Interviewer: The target is the hyaluronate-oligosaccharide-specific IIA component of a Lactococcus phosphotransferase system (PTS), and its partner is an 82-residue minibinder.

Target sequence: MKALISGHAHFAEGMKSAVELITGPQADLLTLTFDEATNLEEYQEALNDFCKNGEEVAIFTDLLGGTPFNKAMIAKGDNEKVHIFTGTNLPMLIEFVSQGMMGTEVDLMLDLSVSTAKDGVTLDLALGKKMPEVEESDGI

Starting binder: SELEELVPYLENIARRLALYVVFTVFPSGGMSPEAEEYFKREDRRARRLIQDVKDNPDADPEERRRKLEEALRILEELIEAQ

Predicted structure:
């Protein structure tokens, strides 16, 4: 599935660079810069052009309610083949790319991307990683 | 509950396995095309089971347990295949 990252300043380019360090080159992971120099009409047109080709596509934005997110939602409109993520982090993008390479169906791919993103947000060690005490020694 | 702790444990196993297989084993040619398709199919099946449990916290506890036990069995088979 083709994807576009767009966020404030160097967010998009930085996130793509981090993904590619782990996964290798990702030609279908595009970037669109949003900063103080951005012309808002041209930015909206770029998002509209990305959304209009009739394929399943994803847009990854940095901040819920920020201009990238709001303009992406406008570009999506009623198009159910366009999927808008926000609060994008590196675990979200890695899960998305991995599931895309495995040919996972869209609904599961989207759900896994969000779930993995949330699970990657922690303070200190992830305390929820403790083993359940009983079930797995019996089930193995 | 024990089920609520098992979900993140299985998700962590599944993510670590996929990270290794998809980004290290697939590119190296370490699997036949048939083995790749088997991994993709079974991984998807395990992830769907875990996600269904996570998305339905009010479902029958015995059905939730059965789904997680099946997901664990699948992931163990995929690990052994490596």
């Amino acid at each position: 599935m083709k994807a576009l990252i767009s966020g404030h300043a160097h967010f998009a380019e930085g996130m793509k660079s981090a993904v590619e360090l782990i996964t290798g080159p990702q030609a279908d992971l595009l970037t669109l810069t949003f900063d103080e120099a951005t012309n808002l009409e041209e930015y909206q047109e770029a998002l509209n052009d990305f959304c209009k080709n009739g394929e399943e596509v994803a847009i990854f934005t940095d901040l819920l309610g920020g201009t990238p997110f709001n303009k992406a939602m406008i570009a999506k409109g009623d198009n159910e083949k366009v999927h808008i993520f926000t609060g994008t982090n590196l675990p979200m993008l890695i899960e998305f790319v991995s599931q895309g390479m495995m040919g996972t169906e869209v609904d599961l791919m989207l759900d896994l991307s969000v779930s993995t993103a949330k699970d990657g947000v922690t303070l200190d060690l992830a305390l929820g990683k403790k083993m359940p005490e009983v079930e797995e020694s019996d089930g193995i | 509950s024990e089920l609520e702790e098992l979900v993140p444990y299985l998700e962590n196993i599944a993510r670590r396995l996929a990270l290794y297989v998809v980004f290290t084993v697939f590119p190296s040619g370490g699997m036949s095309p048939e083995a790749e398709e088997y991994f993709k199919r079974e991984d998807r099946r395990a992830r769907r089971l875990i996600q269904d449990v996570k998305d339905n916290p009010d479902a029958d506890p015995e059905e939730r347990r059965r789904k997680l036990e099946e997901a664990l069995r699948i992931l163990e088979e995929l690990i052994e295949a490596q």

Where does the binder sit?

Designer: Two of its helices lie against a mostly helical surface, where the target's Met101, Met102, Leu108 and Leu112 sit among acidic residues. All structures and outcomes here are computed predictions, so real binding may differ.

Interviewer: What does Val22→Leu do? In the binder's first helix, this valine touches target Met101 and Met102.

Designer: The mutant ranks better and becomes the working design. Leucine keeps both methionines and reaches target Ser98, probably filling the space more fully, although binder Phe23 and Gln51 give up some packing.

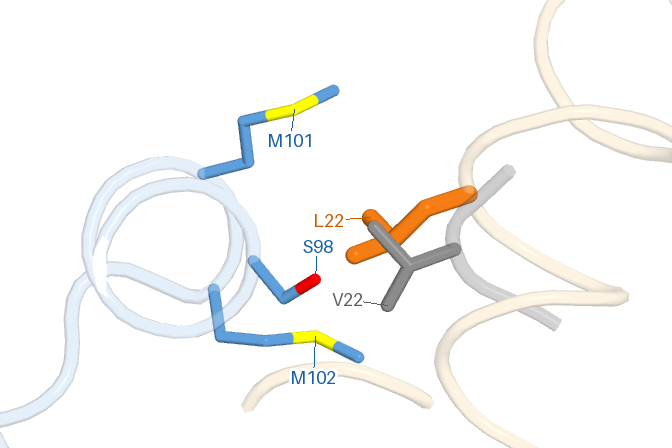
Val22→Leu, with the old side chain gray, the new one orange, and target Ser98, Met101 and Met102 blue. Here and below, any dashes link polar atoms that lie close in one sampled model; some don't hold up in repeat predictions, and the text doesn't count them.

Interviewer: In the second helix, Asp43 rests against target Met102. What about Asp43→Tyr?

Designer: It is expected to help, and is carried forward. Tyrosine still touches Met102, while binder Arg44 gains contact with target Gly103. An aromatic ring likely suits the nonpolar methionine better than a carboxylate does.

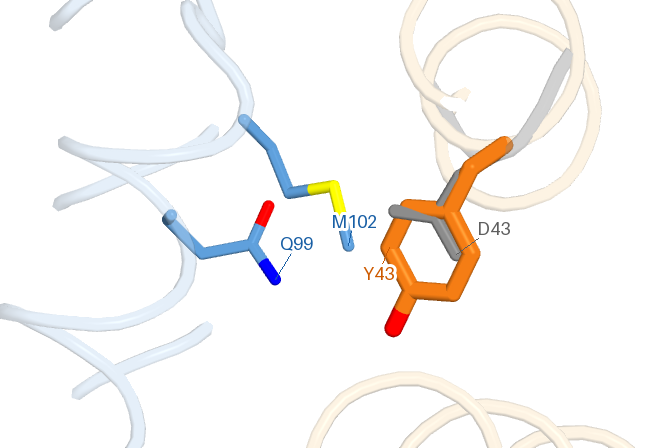
Asp43→Tyr beside target Gln99 and Met102.

Interviewer: And Leu22→Tyr, where leucine meets target Ser98 and both methionines?

Designer: That ranks far worse, so leucine stays. Tyrosine touches only Met101, and binder Phe23 and Lys40 lose their hold on that residue. Despite some gains elsewhere, the ring seems too bulky for this spot.

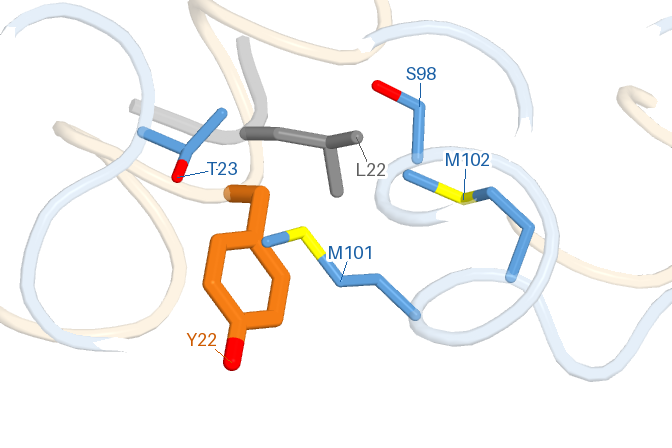
Leu22→Tyr with target Thr23, Ser98, Met101 and Met102.

Interviewer: Gln51, in the second helix, currently touches just target Leu108. How does Gln51→Arg fare?

Designer: It ranks about the same and is not kept. Arginine adds packing and a salt bridge with target Asp111, but the cost of stripping water from the charges may offset that.

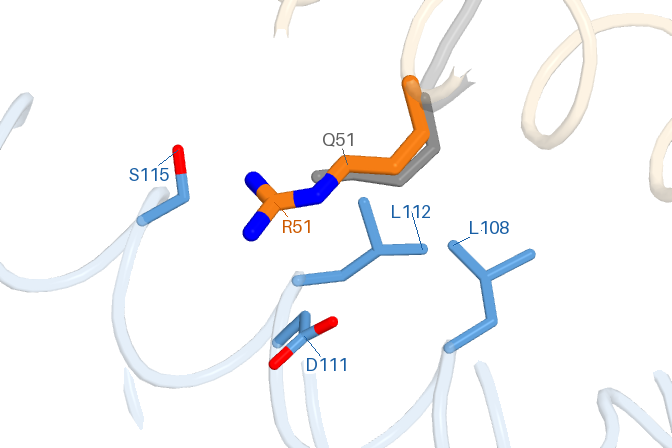
Gln51→Arg near target Leu108, Asp111, Leu112 and Ser115.

Interviewer: Arg15, in the first helix, lies against target Thr116 and Asp119, with a hydrogen bond to the former and a salt bridge to the latter. What of Arg15→Lys?

Designer: It is inferior by the score. Lysine preserves both bonds but loses the packing against Asp119, suggesting that arginine's broad, flat tip offers more than charge.

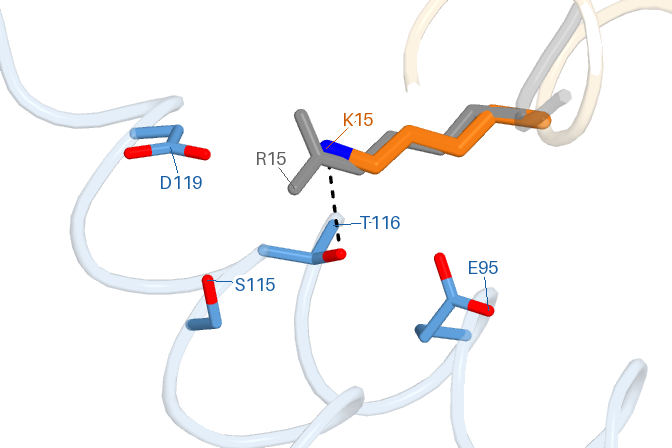
Arg15→Lys among target Glu95, Ser115, Thr116 and Asp119.

Interviewer: Arg44, in the second helix, hydrogen-bonds to the target's Met102 backbone and touches loop residues Gly103 and Thr104. What happens with Arg44→Asn?

Designer: The mutant ranks far lower. Asparagine retains the backbone bond and adds one to Thr104, but the Gly103 contact goes, as does binder Lys40's bond to the target's Met101 backbone. Those losses may contribute, though they hardly explain so large a drop.

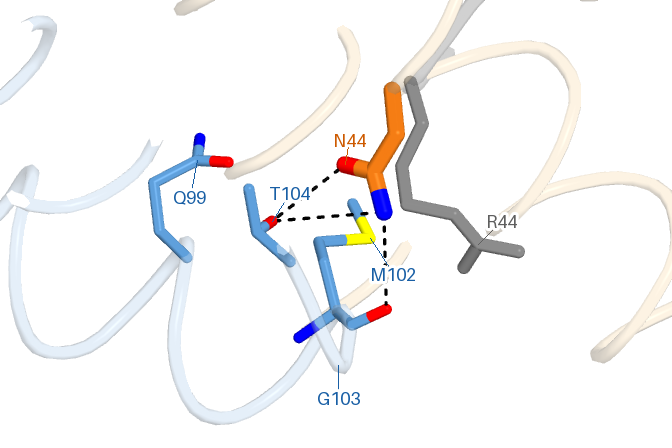
Arg44→Asn with target Gln99, Met102, Gly103 and Thr104.

Interviewer: Asn12, in the first helix, has no lasting contact with the target. And Asn12→Gln?

Designer: The ranking is essentially unchanged, so asparagine stays. The longer amide finds no steady partner either.

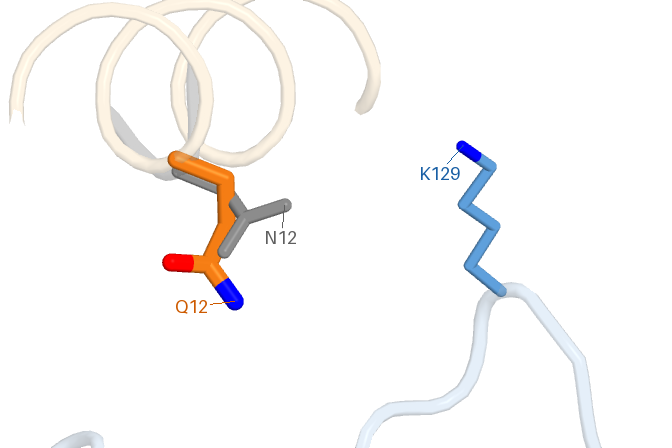
Asn12→Gln shown with target Lys129.

Interviewer: Asp55, in the second helix, sits near target Asp111. What does Asp55→Asn do?

Designer: It is superior by the score and joins the working design. Asparagine hydrogen-bonds to Asp111, while binder Gln51 gains its own bond there and packs against target Asp111 and Leu112. Removing repulsion between two acids probably lets this stretch settle.

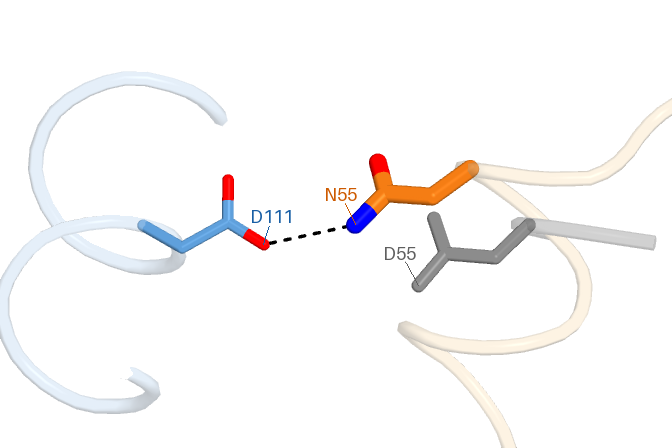
Asp55→Asn beside target Asp111.

Interviewer: What about Asn12→Ser, where the asparagine still lacks a target partner?

Designer: It ranks about level and is set aside. Serine makes no consistent contact either, so this position appears to lie outside the interface.

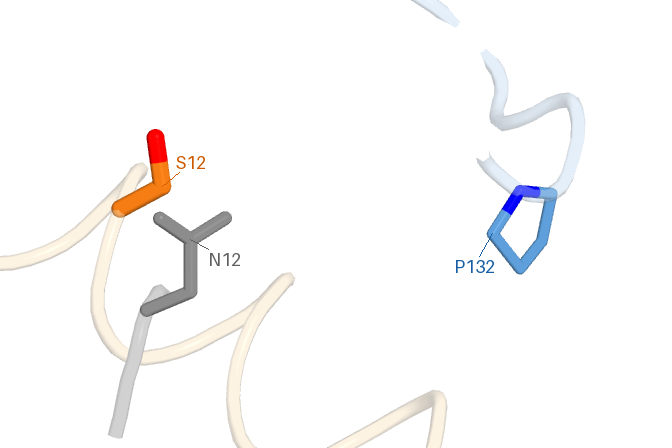
Asn12→Ser shown with target Pro132.

Interviewer: Arg44 now bonds to the target's Met102 backbone and touches Thr104. How does Arg44→Phe compare?

Designer: It is expected to hurt greatly. The ring lies against target Thr104, Glu105 and Leu108 but cannot make the backbone bond. Taken with the asparagine result, this suggests the position needs both reach and a hydrogen-bond donor.

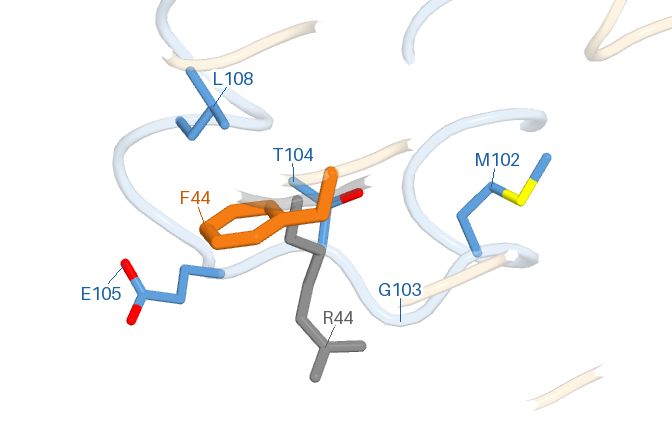
Arg44→Phe with target Met102, Gly103, Thr104, Glu105 and Leu108.

Interviewer: Gln51 now contacts target Leu108, Asp111 and Leu112, hydrogen-bonding to the aspartate. And Gln51→Tyr?

Designer: That ranks lower. Tyrosine holds Leu108 and the Asp111 bond but loses Leu112, and binder Asn55 no longer bonds to Asp111. The ring may disturb the arrangement the two amides share.

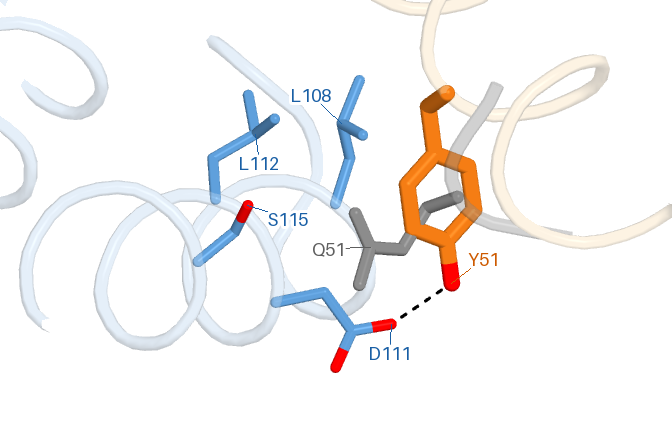
Gln51→Tyr near target Leu108, Asp111, Leu112 and Ser115.

Interviewer: Arg48, in the second helix, forms salt bridges with target Glu105 and Asp107 and leans on Leu108. What comes of Arg48→Lys?

Designer: The two rank much alike, and arginine remains. Lysine keeps only the Leu108 contact, so those salt bridges apparently contribute little, perhaps because water competes for them.

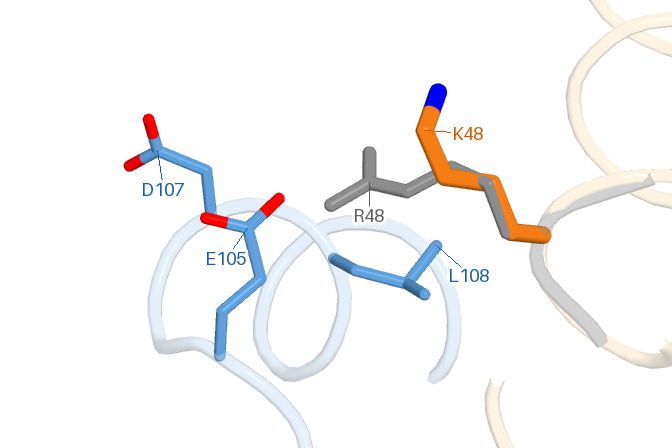
Arg48→Lys with target Glu105, Asp107 and Leu108.

Interviewer: Glu11, in the first helix, lies close to target Asp119. What about Glu11→Asp?

Designer: There is no clear difference, so it is not adopted. The shorter acid still faces Asp119, presumably leaving any repulsion in place. Binder Arg15 loses its bonds to target Thr116 and Asp119, and the contacts don't explain why that costs so little.

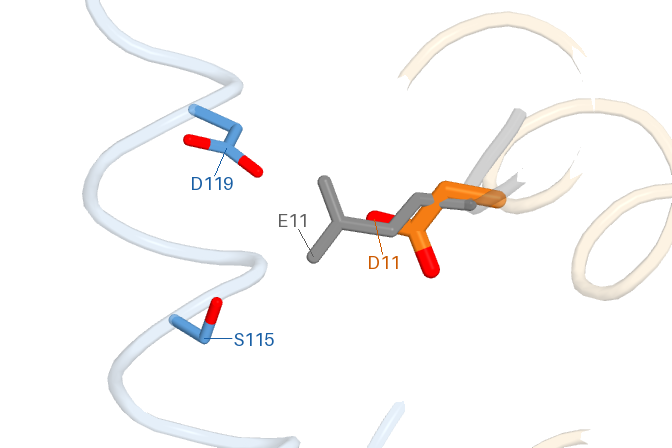
Glu11→Asp near target Ser115 and Asp119.

Interviewer: In the working design, Arg15 now pairs with both target Glu95 and Asp119 and bonds to Thr116. How does Arg15→Glu fare?

Designer: It ranks worse. Those interactions disappear, and glutamate puts a negative charge near Glu95, where it is probably repelled.

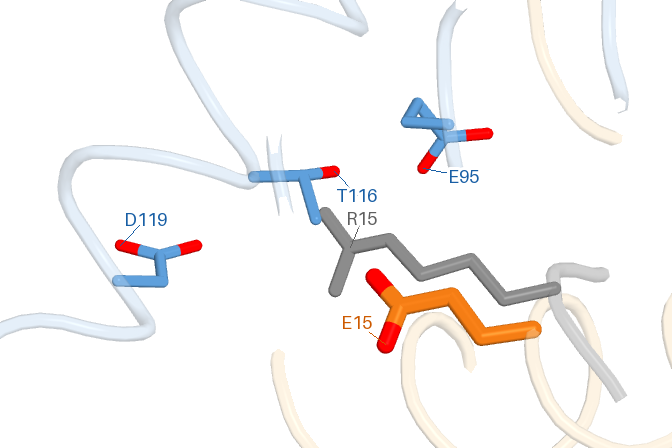
Arg15→Glu among target Glu95, Thr116 and Asp119.

Interviewer: And Arg15→Thr, starting from the same contacts?

Designer: This too is inferior by the score. Threonine only grazes target Glu95, and seems to lack both the length and the charge to link the two acids.

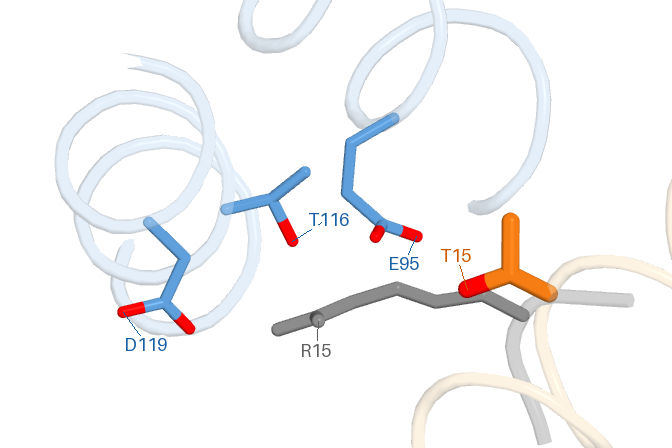
Arg15→Thr among target Glu95, Thr116 and Asp119.

Interviewer: Leu22 still sits against target Ser98, Met101 and Met102. What does Leu22→Phe do?

Designer: It is expected to hurt. Like tyrosine, phenylalanine touches only Met101, and binder Phe23 loses contact with that methionine. A rigid ring apparently fits less well than leucine's branched chain, with or without a hydroxyl.

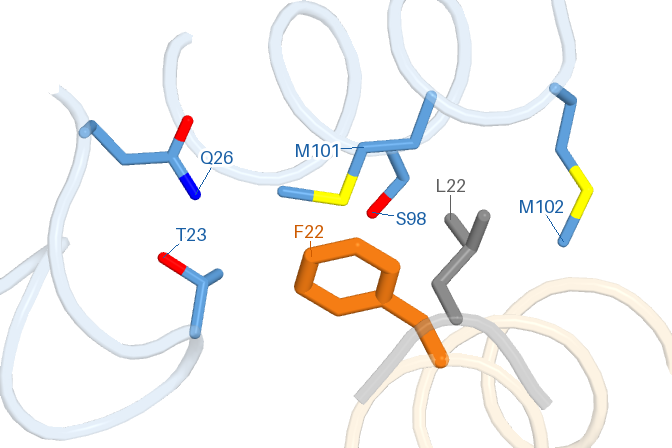
Leu22→Phe with target Thr23, Gln26, Ser98, Met101 and Met102.

Interviewer: Tyr43 rests on target Met102. What about Tyr43→Glu?

Designer: The mutant ranks lower, so tyrosine stays. Glutamate still touches Met102, and binder Arg44 now packs there too, but binder Lys40 loses its bond to the target's Met101 backbone. As with the original aspartate, an acid seems a poorer neighbour for methionine.

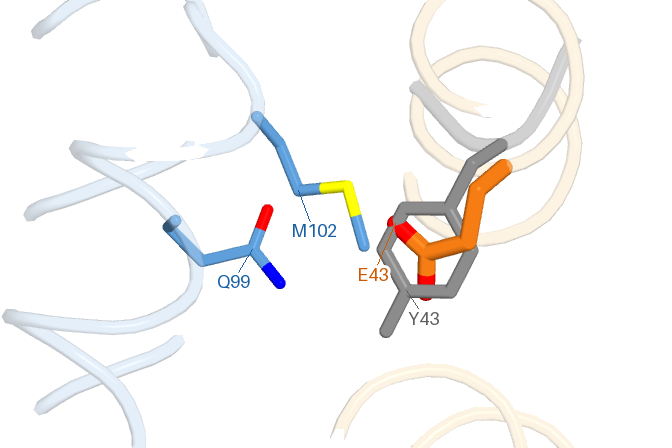
Tyr43→Glu beside target Gln99 and Met102.

Interviewer: Which design comes out best overall?

Designer: The one carrying Val22→Leu/Asp43→Tyr/Asp55→Asn. It ranks far higher than the start, and its interface is predicted with confidence.

Final sequence: SELEELVPYLENIARRLALYVLFTVFPSGGMSPEAEEYFKREYRRARRLIQDVKNNPDADPEERRRKLEEALRILEELIEAQ

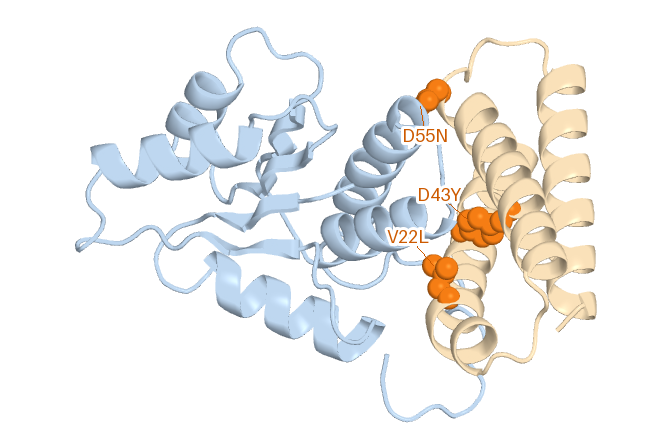
The final complex, with the target pale blue, the binder pale orange, and side chains that differ from the start as orange spheres.

Interviewer: So what does this target want from a binder?

Designer: The predictions favor well-fitted nonpolar cover for the target's Met101 and Met102. On the binder, that means leucine at 22 rather than valine or an aromatic ring, and tyrosine at 43 rather than an acid. Binder Phe23, Phe39 and Lys40 complete this patch, though no mutation tests them.

They also favor arginine at two binder positions: 15, spanning target Glu95 and Asp119, and 44, reaching the target's Met102 backbone and the adjoining loop. Every replacement at either ranks lower, even lysine at 15, and the drops at 44 are large. Binder Arg47 and Lys54 add untested salt bridges to the same two acids.

Near target Asp111, the predictions favor neutral amides, binder Gln51 and Asn55, over tyrosine at 51 or aspartate at 55. Binder positions 11, 12 and 48 tolerate the conservative changes tried. An extra salt bridge, as with arginine at 51, is not in itself expected to help.